# Mutating a minibinder against the toxin RelE

The target is the addiction module toxin RelE from Actinomycetes.

Target sequence: MTWQIELDDDARKALRKLDKPTAQRIVKKLREVEALADPTDMGKPLTANRAGFWVYRVGDYRLVCDIQFGRLVVLVIEVQHRSENYR

Starting binder sequence: SLYERLSEEERREVQRELGRLAERMERDGEARSPDPAVRTLVTLARNAGRNPAKLPRKLDQLRRLAAAVPGENAQEAREILERFRRRAAR

Backbone model:
């Protein structure tokens, strides 16, 4: 069994807008997640009740993912900047 | 997904309602919330309101997340999605 990374259209667009070094770090993290037997081992749940959404941190960014066990897909739905909305 | 059963008109209706909700969430400052789940809810509502591609899947994702987020706007999202889920089930 192998997990597949998919990018939702919005996440793909966000990734394309990032500077190259940042985008490369995000891709590297996603390849690491793809290689896990259980992708949740590297992540944190987005909500306390574990609604199936997981977060991975890469520098100043969070990758919000929908982990779809029935399809063996980690779907990246959003790339959030950690400080974007706090200041 | 029950949302696959929505007619084209019903799909446009739910998109309009979610678009208006996303605009209100943004006016309420929720796109800049310190809670990342709230920020993601804004993103999902905005996307579902603007982009019909894969809408049934997006509605299911939004329904799952809205169930886990507190507040009036999340409650409205749950009510919209339940109403259209019931219409799809008929």
């Amino acid at each position: 069994m192998t997990w597949q990374i998919e990018l939702d259209d919005d996440a793909r667009k966000a990734l394309r807008k990032l500077d190259k070094p940042t985008a490369q770090r995000i891709v590297k993290k996603l390849r690491e997640v793809e290689a896990l037997a259980d992708p949740t081992d590297m992540g944190k749940p987005l909500t306390a009740n574990r609604a199936g959404f997981w977060v991975y941190r890469v520098g100043d960014y969070r990758l919000v993912c929908d982990i779809q066990f029935g399809r063996l897909v980690v779907l990246v739905i959003e790339v959030q900047h950690r400080s974007e909305n706090y200041r | 997904s029950l949302y696959e059963r929505l007619s084209e008109e019903e799909r446009r209706e739910v998109q309009r309602e979610l678009g208006r909700l996303a605009e209100r969430m943004e006016r309420d400052g929720e796109a800049r919330s310190p809670d990342p789940a709230v920020r993601t809810l804004v993103t999902l509502a905005r996307n579902a309101g603007r982009n019909p591609a894969k809408l049934p899947r997006k509605l299911d994702q939004l329904r799952r997340l809205a169930a886990a987020v507190p507040g009036e706007n999340a409650q409205e999202a749950r009510e919209i999605l339940e109403r259209f889920r019931r219409r799809a089930a008929r």

Every structure and outcome here is a computed prediction, and no binding has been measured.

## Side chains along helices 2 and 3

Round 1 makes R57Y in binder helix 3, and the variant ranks far lower than the starting design, which serves as the reference. Binder Arg57 forms a salt bridge with target Asp8, while also lying near the like-charged target Arg71. With tyrosine the binder cannot be placed reliably, which suggests that the attraction matters more than the repulsion.

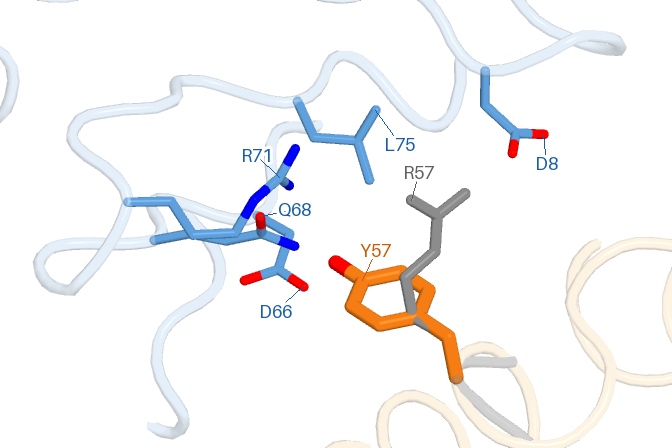
R57Y laid onto the reference pose near target Asp8 and Arg71, with the old side chain gray, the new one orange and target residues blue. These views use one predicted model apiece and draw its polar contacts as dashes; only those that persist from model to model count as bonds in the text.

Round 2 tries T40S in helix 2, which is predicted to be severely damaging. Binder Thr40 rests against target Leu46 and hydrogen bonds to target Glu78 and Gln80. Serine keeps the hydroxyl, yet the complex becomes uncertain, so the missing methyl group probably supplies packing or holds that hydroxyl in position.

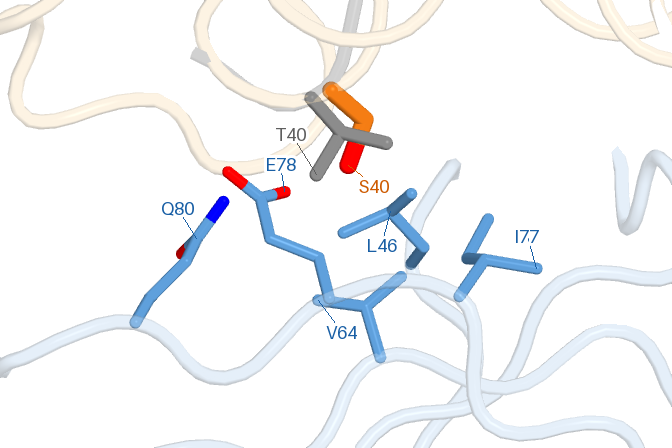
T40S on the reference pose, with target Leu46, Glu78 and Gln80.

In round 3, L44A makes predicted affinity fall sharply. Binder Leu44, one turn further along helix 2, lies against target Ile77. The variant has no dependable binding mode, perhaps because alanine is too short to cover this hydrophobic strand residue or to support the binder's own fold.

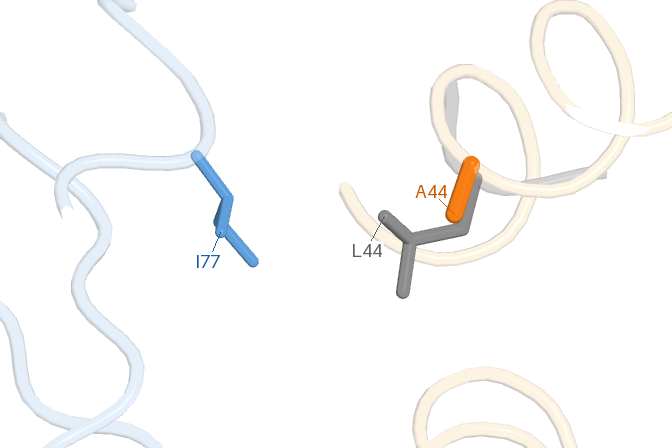
L44A overlaid on the reference beside target Ile77.

Round 4 introduces A67I in helix 3 and ranks far lower. Binder Ala67 only grazes Asn49 in a target loop, and the variant cannot be positioned with confidence. Crowding by the branched side chain is possible, but so slight a contact does not explain the result.

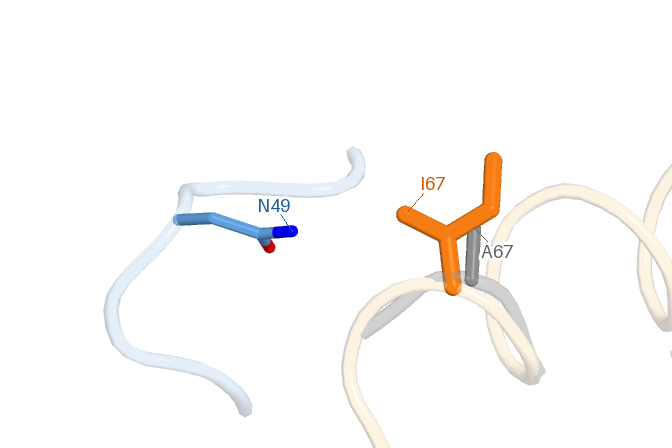
A67I on the reference pose next to target Asn49.

## The binder loop and the helix 3 face

Round 5 combines R32A/R39W/R57Q/Q61D, and predicted affinity falls steeply. In the reference, binder loop residue Arg32 touches target Asn85, binder Arg39 hydrogen bonds to target Gln80, binder Arg57 pairs with target Asp8, and binder Gln61 hydrogen bonds to target Asp66. No reliable contacts replace these. Removing arginines while adding a carboxylate near Asp66 plausibly suits this acidic surface poorly, though no single mutation can be blamed.

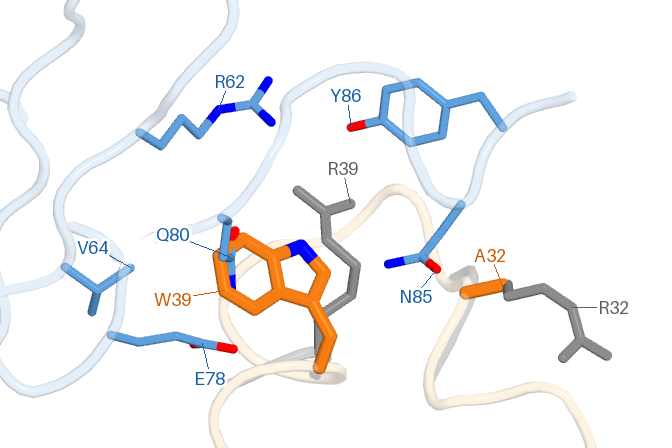
R39W and R32A overlaid on the reference, with target Arg62, Gln80 and Asn85.

Round 6, R32Y/R57K/L65K/A67Q, is predicted to be highly damaging, leaving the binder's placement unresolved. Lysine preserves the charge at position 57, but at 65 it puts a charge where binder Leu65 meets the ring of target Phe53. That mismatch is one candidate, inseparable here from the mutations facing target Asn85, Asp8 and Asn49.

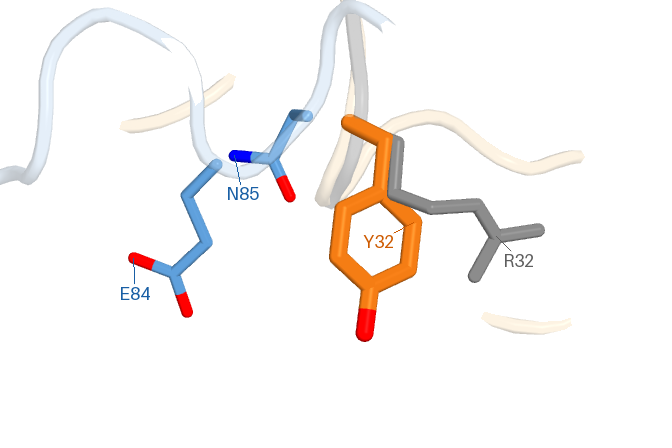
R32Y on the reference pose near target Glu84 and Asn85.

Round 7 tests R57I alone, and it ranks far below the reference. Isoleucine cannot form the salt bridge to target Asp8, and no trustworthy complex emerges. Since aromatic and aliphatic replacements fare alike, the starting design seems to depend on the charge or reach of this arginine.

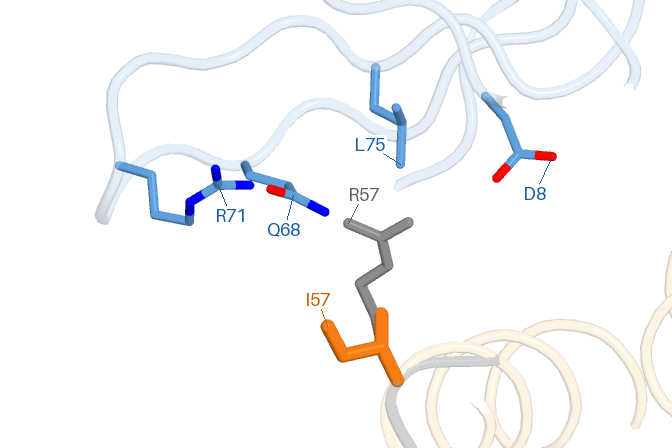
R57I overlaid on the reference near target Asp8, Arg71 and Leu75.

With L65E in round 8, predicted affinity falls a long way. The nonpolar contact between binder Leu65 and target Phe53 gives way to an undefined interface. Burying a carboxylate against an aromatic ring means stripping away its water with little compensation, which is a likely reason.

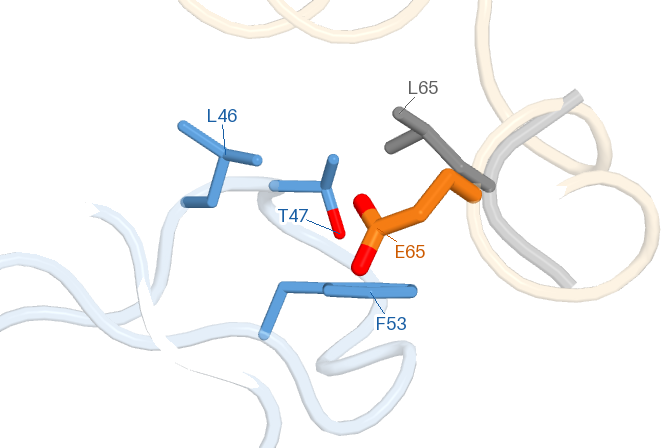
L65E on the reference pose, with target Leu46, Thr47 and Phe53.

## Around target Leu46 and the neighboring strands

Round 9 applies A31T/P34L/L44W/R64M and ranks much lower. Binder loop residues Ala31 and Pro34 have no lasting target contacts. Binder Arg64, however, leans on target Phe53, forms a salt bridge with Asp66 and hydrogen bonds to the backbone of Ala51. Methionine cannot reproduce those polar interactions, and tryptophan may crowd target Ile77, but the modelled complex is too uncertain to show either effect.

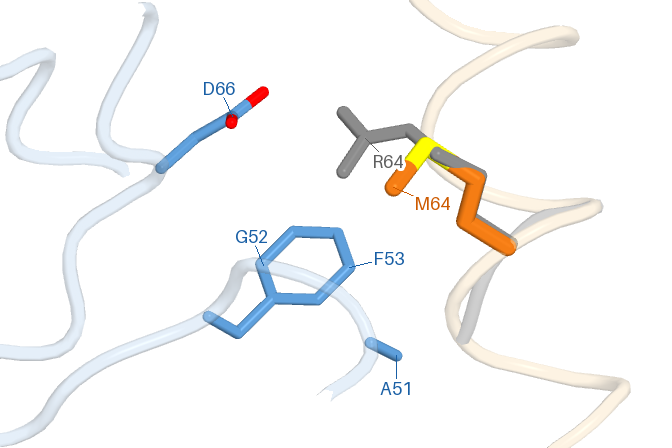
R64M overlaid on the reference, with target Ala51, Phe53 and Asp66.

Round 10 brings A31I/R32D/A37L/R57L, a set predicted to be strongly damaging. The binder finds no settled orientation. Losing the bridge from binder Arg57 to target Asp8 could be enough, judging by rounds 1 and 7. Leucine may also be too large where binder Ala37 fits against target Leu46.

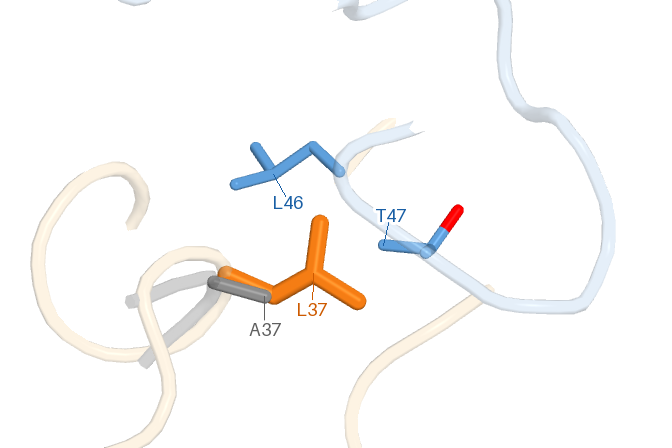
A37L on the reference pose beside target Leu46 and Thr47.

In round 11, A37G ranks far lower. Glycine removes the methyl group that touches target Leu46, and the predicted arrangement becomes unreliable. Glycine also favors helices less than alanine does, so lost packing and a looser helix 2 are both reasonable readings.

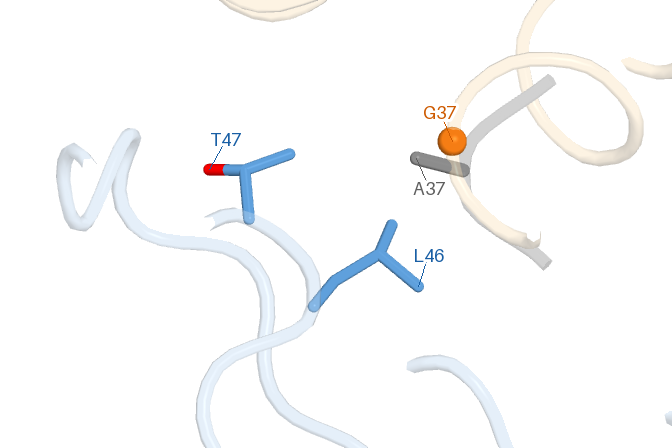
A37G overlaid on the reference, with target Leu46 and Thr47.

Round 12 makes T40K/T43K/Q61I/R64S, and predicted affinity falls heavily. Binder Thr40 and Thr43 both hydrogen bond to target Glu78, while binder Gln61 and Arg64 engage target Asp66. Although lysines complement Glu78 in charge, no convincing interface forms. They may be too long for this close approach, or the loss may arise near Asp66.

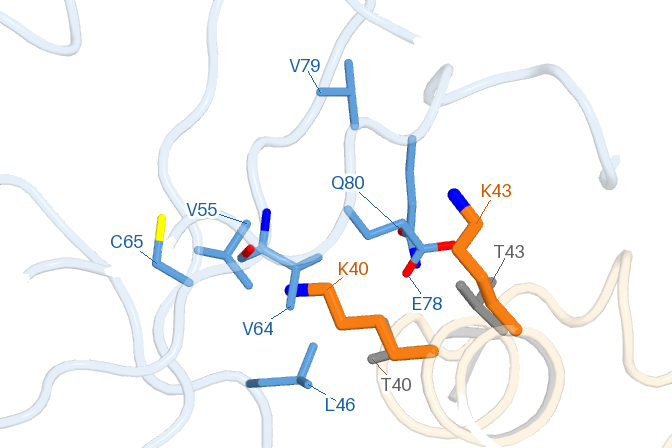
T40K and T43K on the reference pose near target Leu46, Glu78 and Gln80.

Round 13, P36T/N47I/R64K/A68S, is predicted to be very damaging. Binder Pro36 contacts target Leu46 and bonds through its backbone to Gln80, binder Asn47 hydrogen bonds to target Asp10, and binder Ala68 sits against target Thr47. The variant's contacts cannot be read reliably. Isoleucine lacks the amide of Asn47 and lysine lacks the flat guanidinium of Arg64, so several losses may add up.

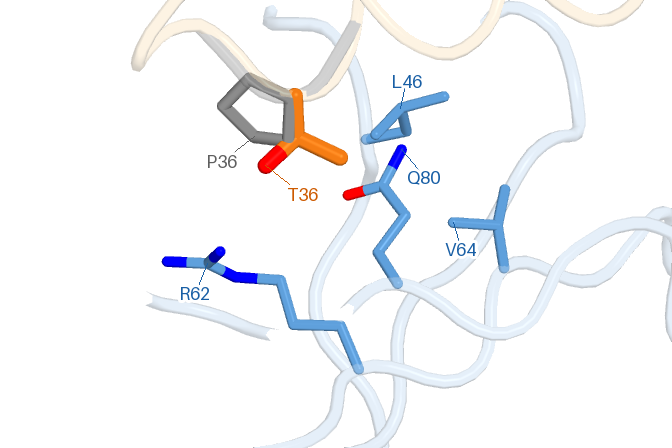
P36T overlaid on the reference, with target Leu46, Arg62 and Gln80.

## Positions facing target Phe53 and Gln80

Round 14 introduces A31R/R39T/K54Q/Q61L, which ranks higher than the starting design and becomes the reference. Binder Leu61 trades glutamine's hydrogen bond to target Asp66 for packing against target Phe53, Asp66 and Ile77. Binder Thr39 gives up arginine's hydrogen bond to target Gln80 but still touches that residue, and it no longer holds a positive charge near target Arg62. Binder Gln54 now brushes target Asp9, while Arg31, like the alanine before it, makes no persistent contact.

Unmutated residues also gain partners: binder Asn51 hydrogen bonds to target Asp9, and binder Lys58 forms salt bridges with target Asp8 and Asp10. Better hydrophobic coverage, less repulsion and these new pairings could all contribute, but none is isolated. The similarly nonpolar Q61I in round 12 comes with different mutations, so it says little about leucine versus isoleucine.

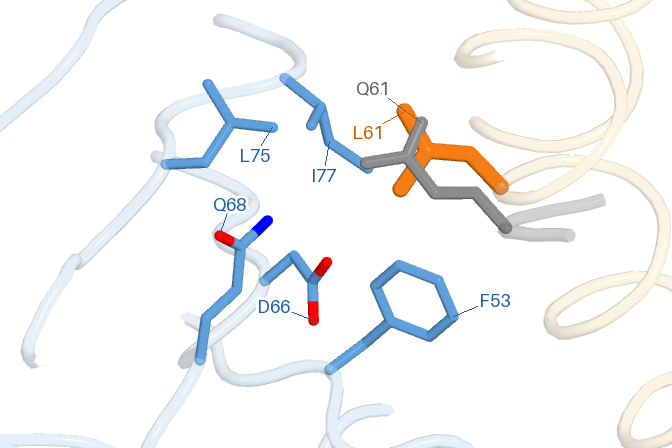
Q61L with target Phe53, Asp66 and Ile77.

Round 15 adds L65F; predicted affinity rises, and the mutation is carried into the reference. Where binder Leu65 contacts target Phe53, Phe65 reaches both Phe53 and Leu46. The larger ring appears to fill this hydrophobic patch more fully, consistent with the poor results for variants carrying glutamate or lysine here. The gain comes even though binder Arg64 loses its hydrogen bond to the backbone of target Ala51.

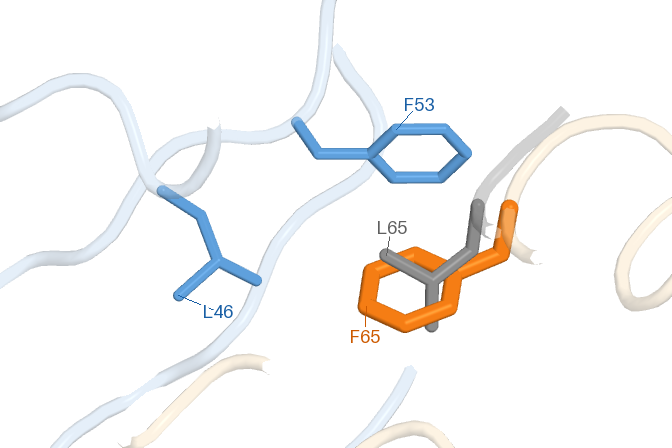
L65F with target Leu46 and Phe53.

Round 16 tries R32K/P36K/L44V/F65Y, which ranks far lower than the updated reference and is dropped. In that reference, binder Arg32 and Leu44 no longer touch the target consistently, whereas binder Pro36 lies against target Leu46 and Arg62 and keeps its backbone bond to Gln80. The variant has no well-defined placement. Lysine at 36 may be repelled by Arg62, and the tyrosine hydroxyl may fit poorly by target Leu46 and Phe53, but these effects cannot be separated.

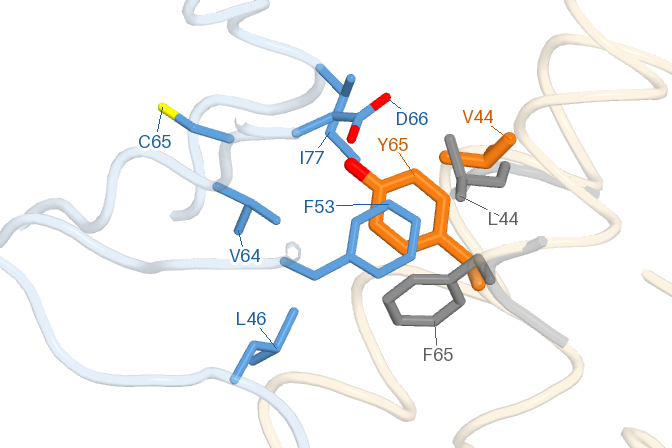
F65Y and L44V on the reference pose, with target Leu46, Phe53 and Ile77.

## The whole interface

The best design is that of round 15, carrying A31R/R39T/K54Q/Q61L/L65F. It ranks far higher than the start, and its interface is predicted with confidence.

Final binder sequence: SLYERLSEEERREVQRELGRLAERMERDGERRSPDPAVTTLVTLARNAGRNPAQLPRKLDLLRRFAAAVPGENAQEAREILERFRRRAAR

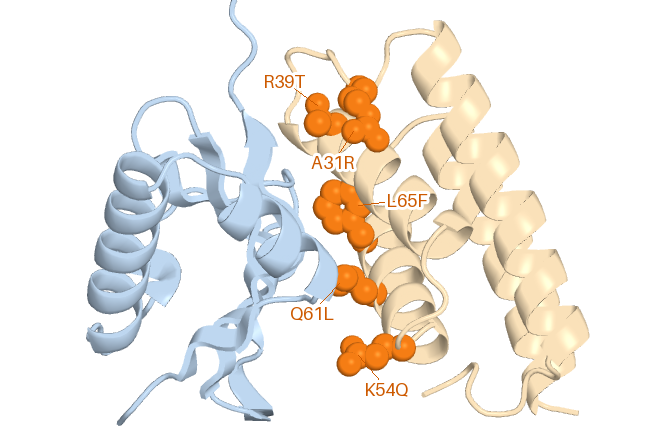
The final complex, with the target pale blue, the binder pale orange and side chains that differ from the start as orange spheres.

The predictions favor nonpolar coverage of target Leu46, Phe53 and Ile77. The binder supplies it with Pro36, a small Ala37, Leu61 and an aromatic Phe65, with Ala68 against neighboring target Thr47. Only the gain from Phe65 is shown by a single mutation.

Around that patch, they favor short polar side chains and positive charges matched to target acids. Binder Thr39, Thr40 and Thr43 line up along target Glu78 and Gln80. Binder Asn47, Asn51 and Lys58 meet the target's Asp8 to Asp10 stretch, and binder Arg64 pairs with target Asp66 while resting on Phe53.

They disfavor charge at binder position 65, isoleucine at 67, trimming Ala37, Thr40 or Leu44, and uncharged replacements for Arg57. Those results come from the starting design, and Leu44 and Arg57 are not among the final contacts, so their importance may depend on the surrounding sequence. Positive charge near target Arg62 is probably also best avoided, though that inference rests on combined mutations.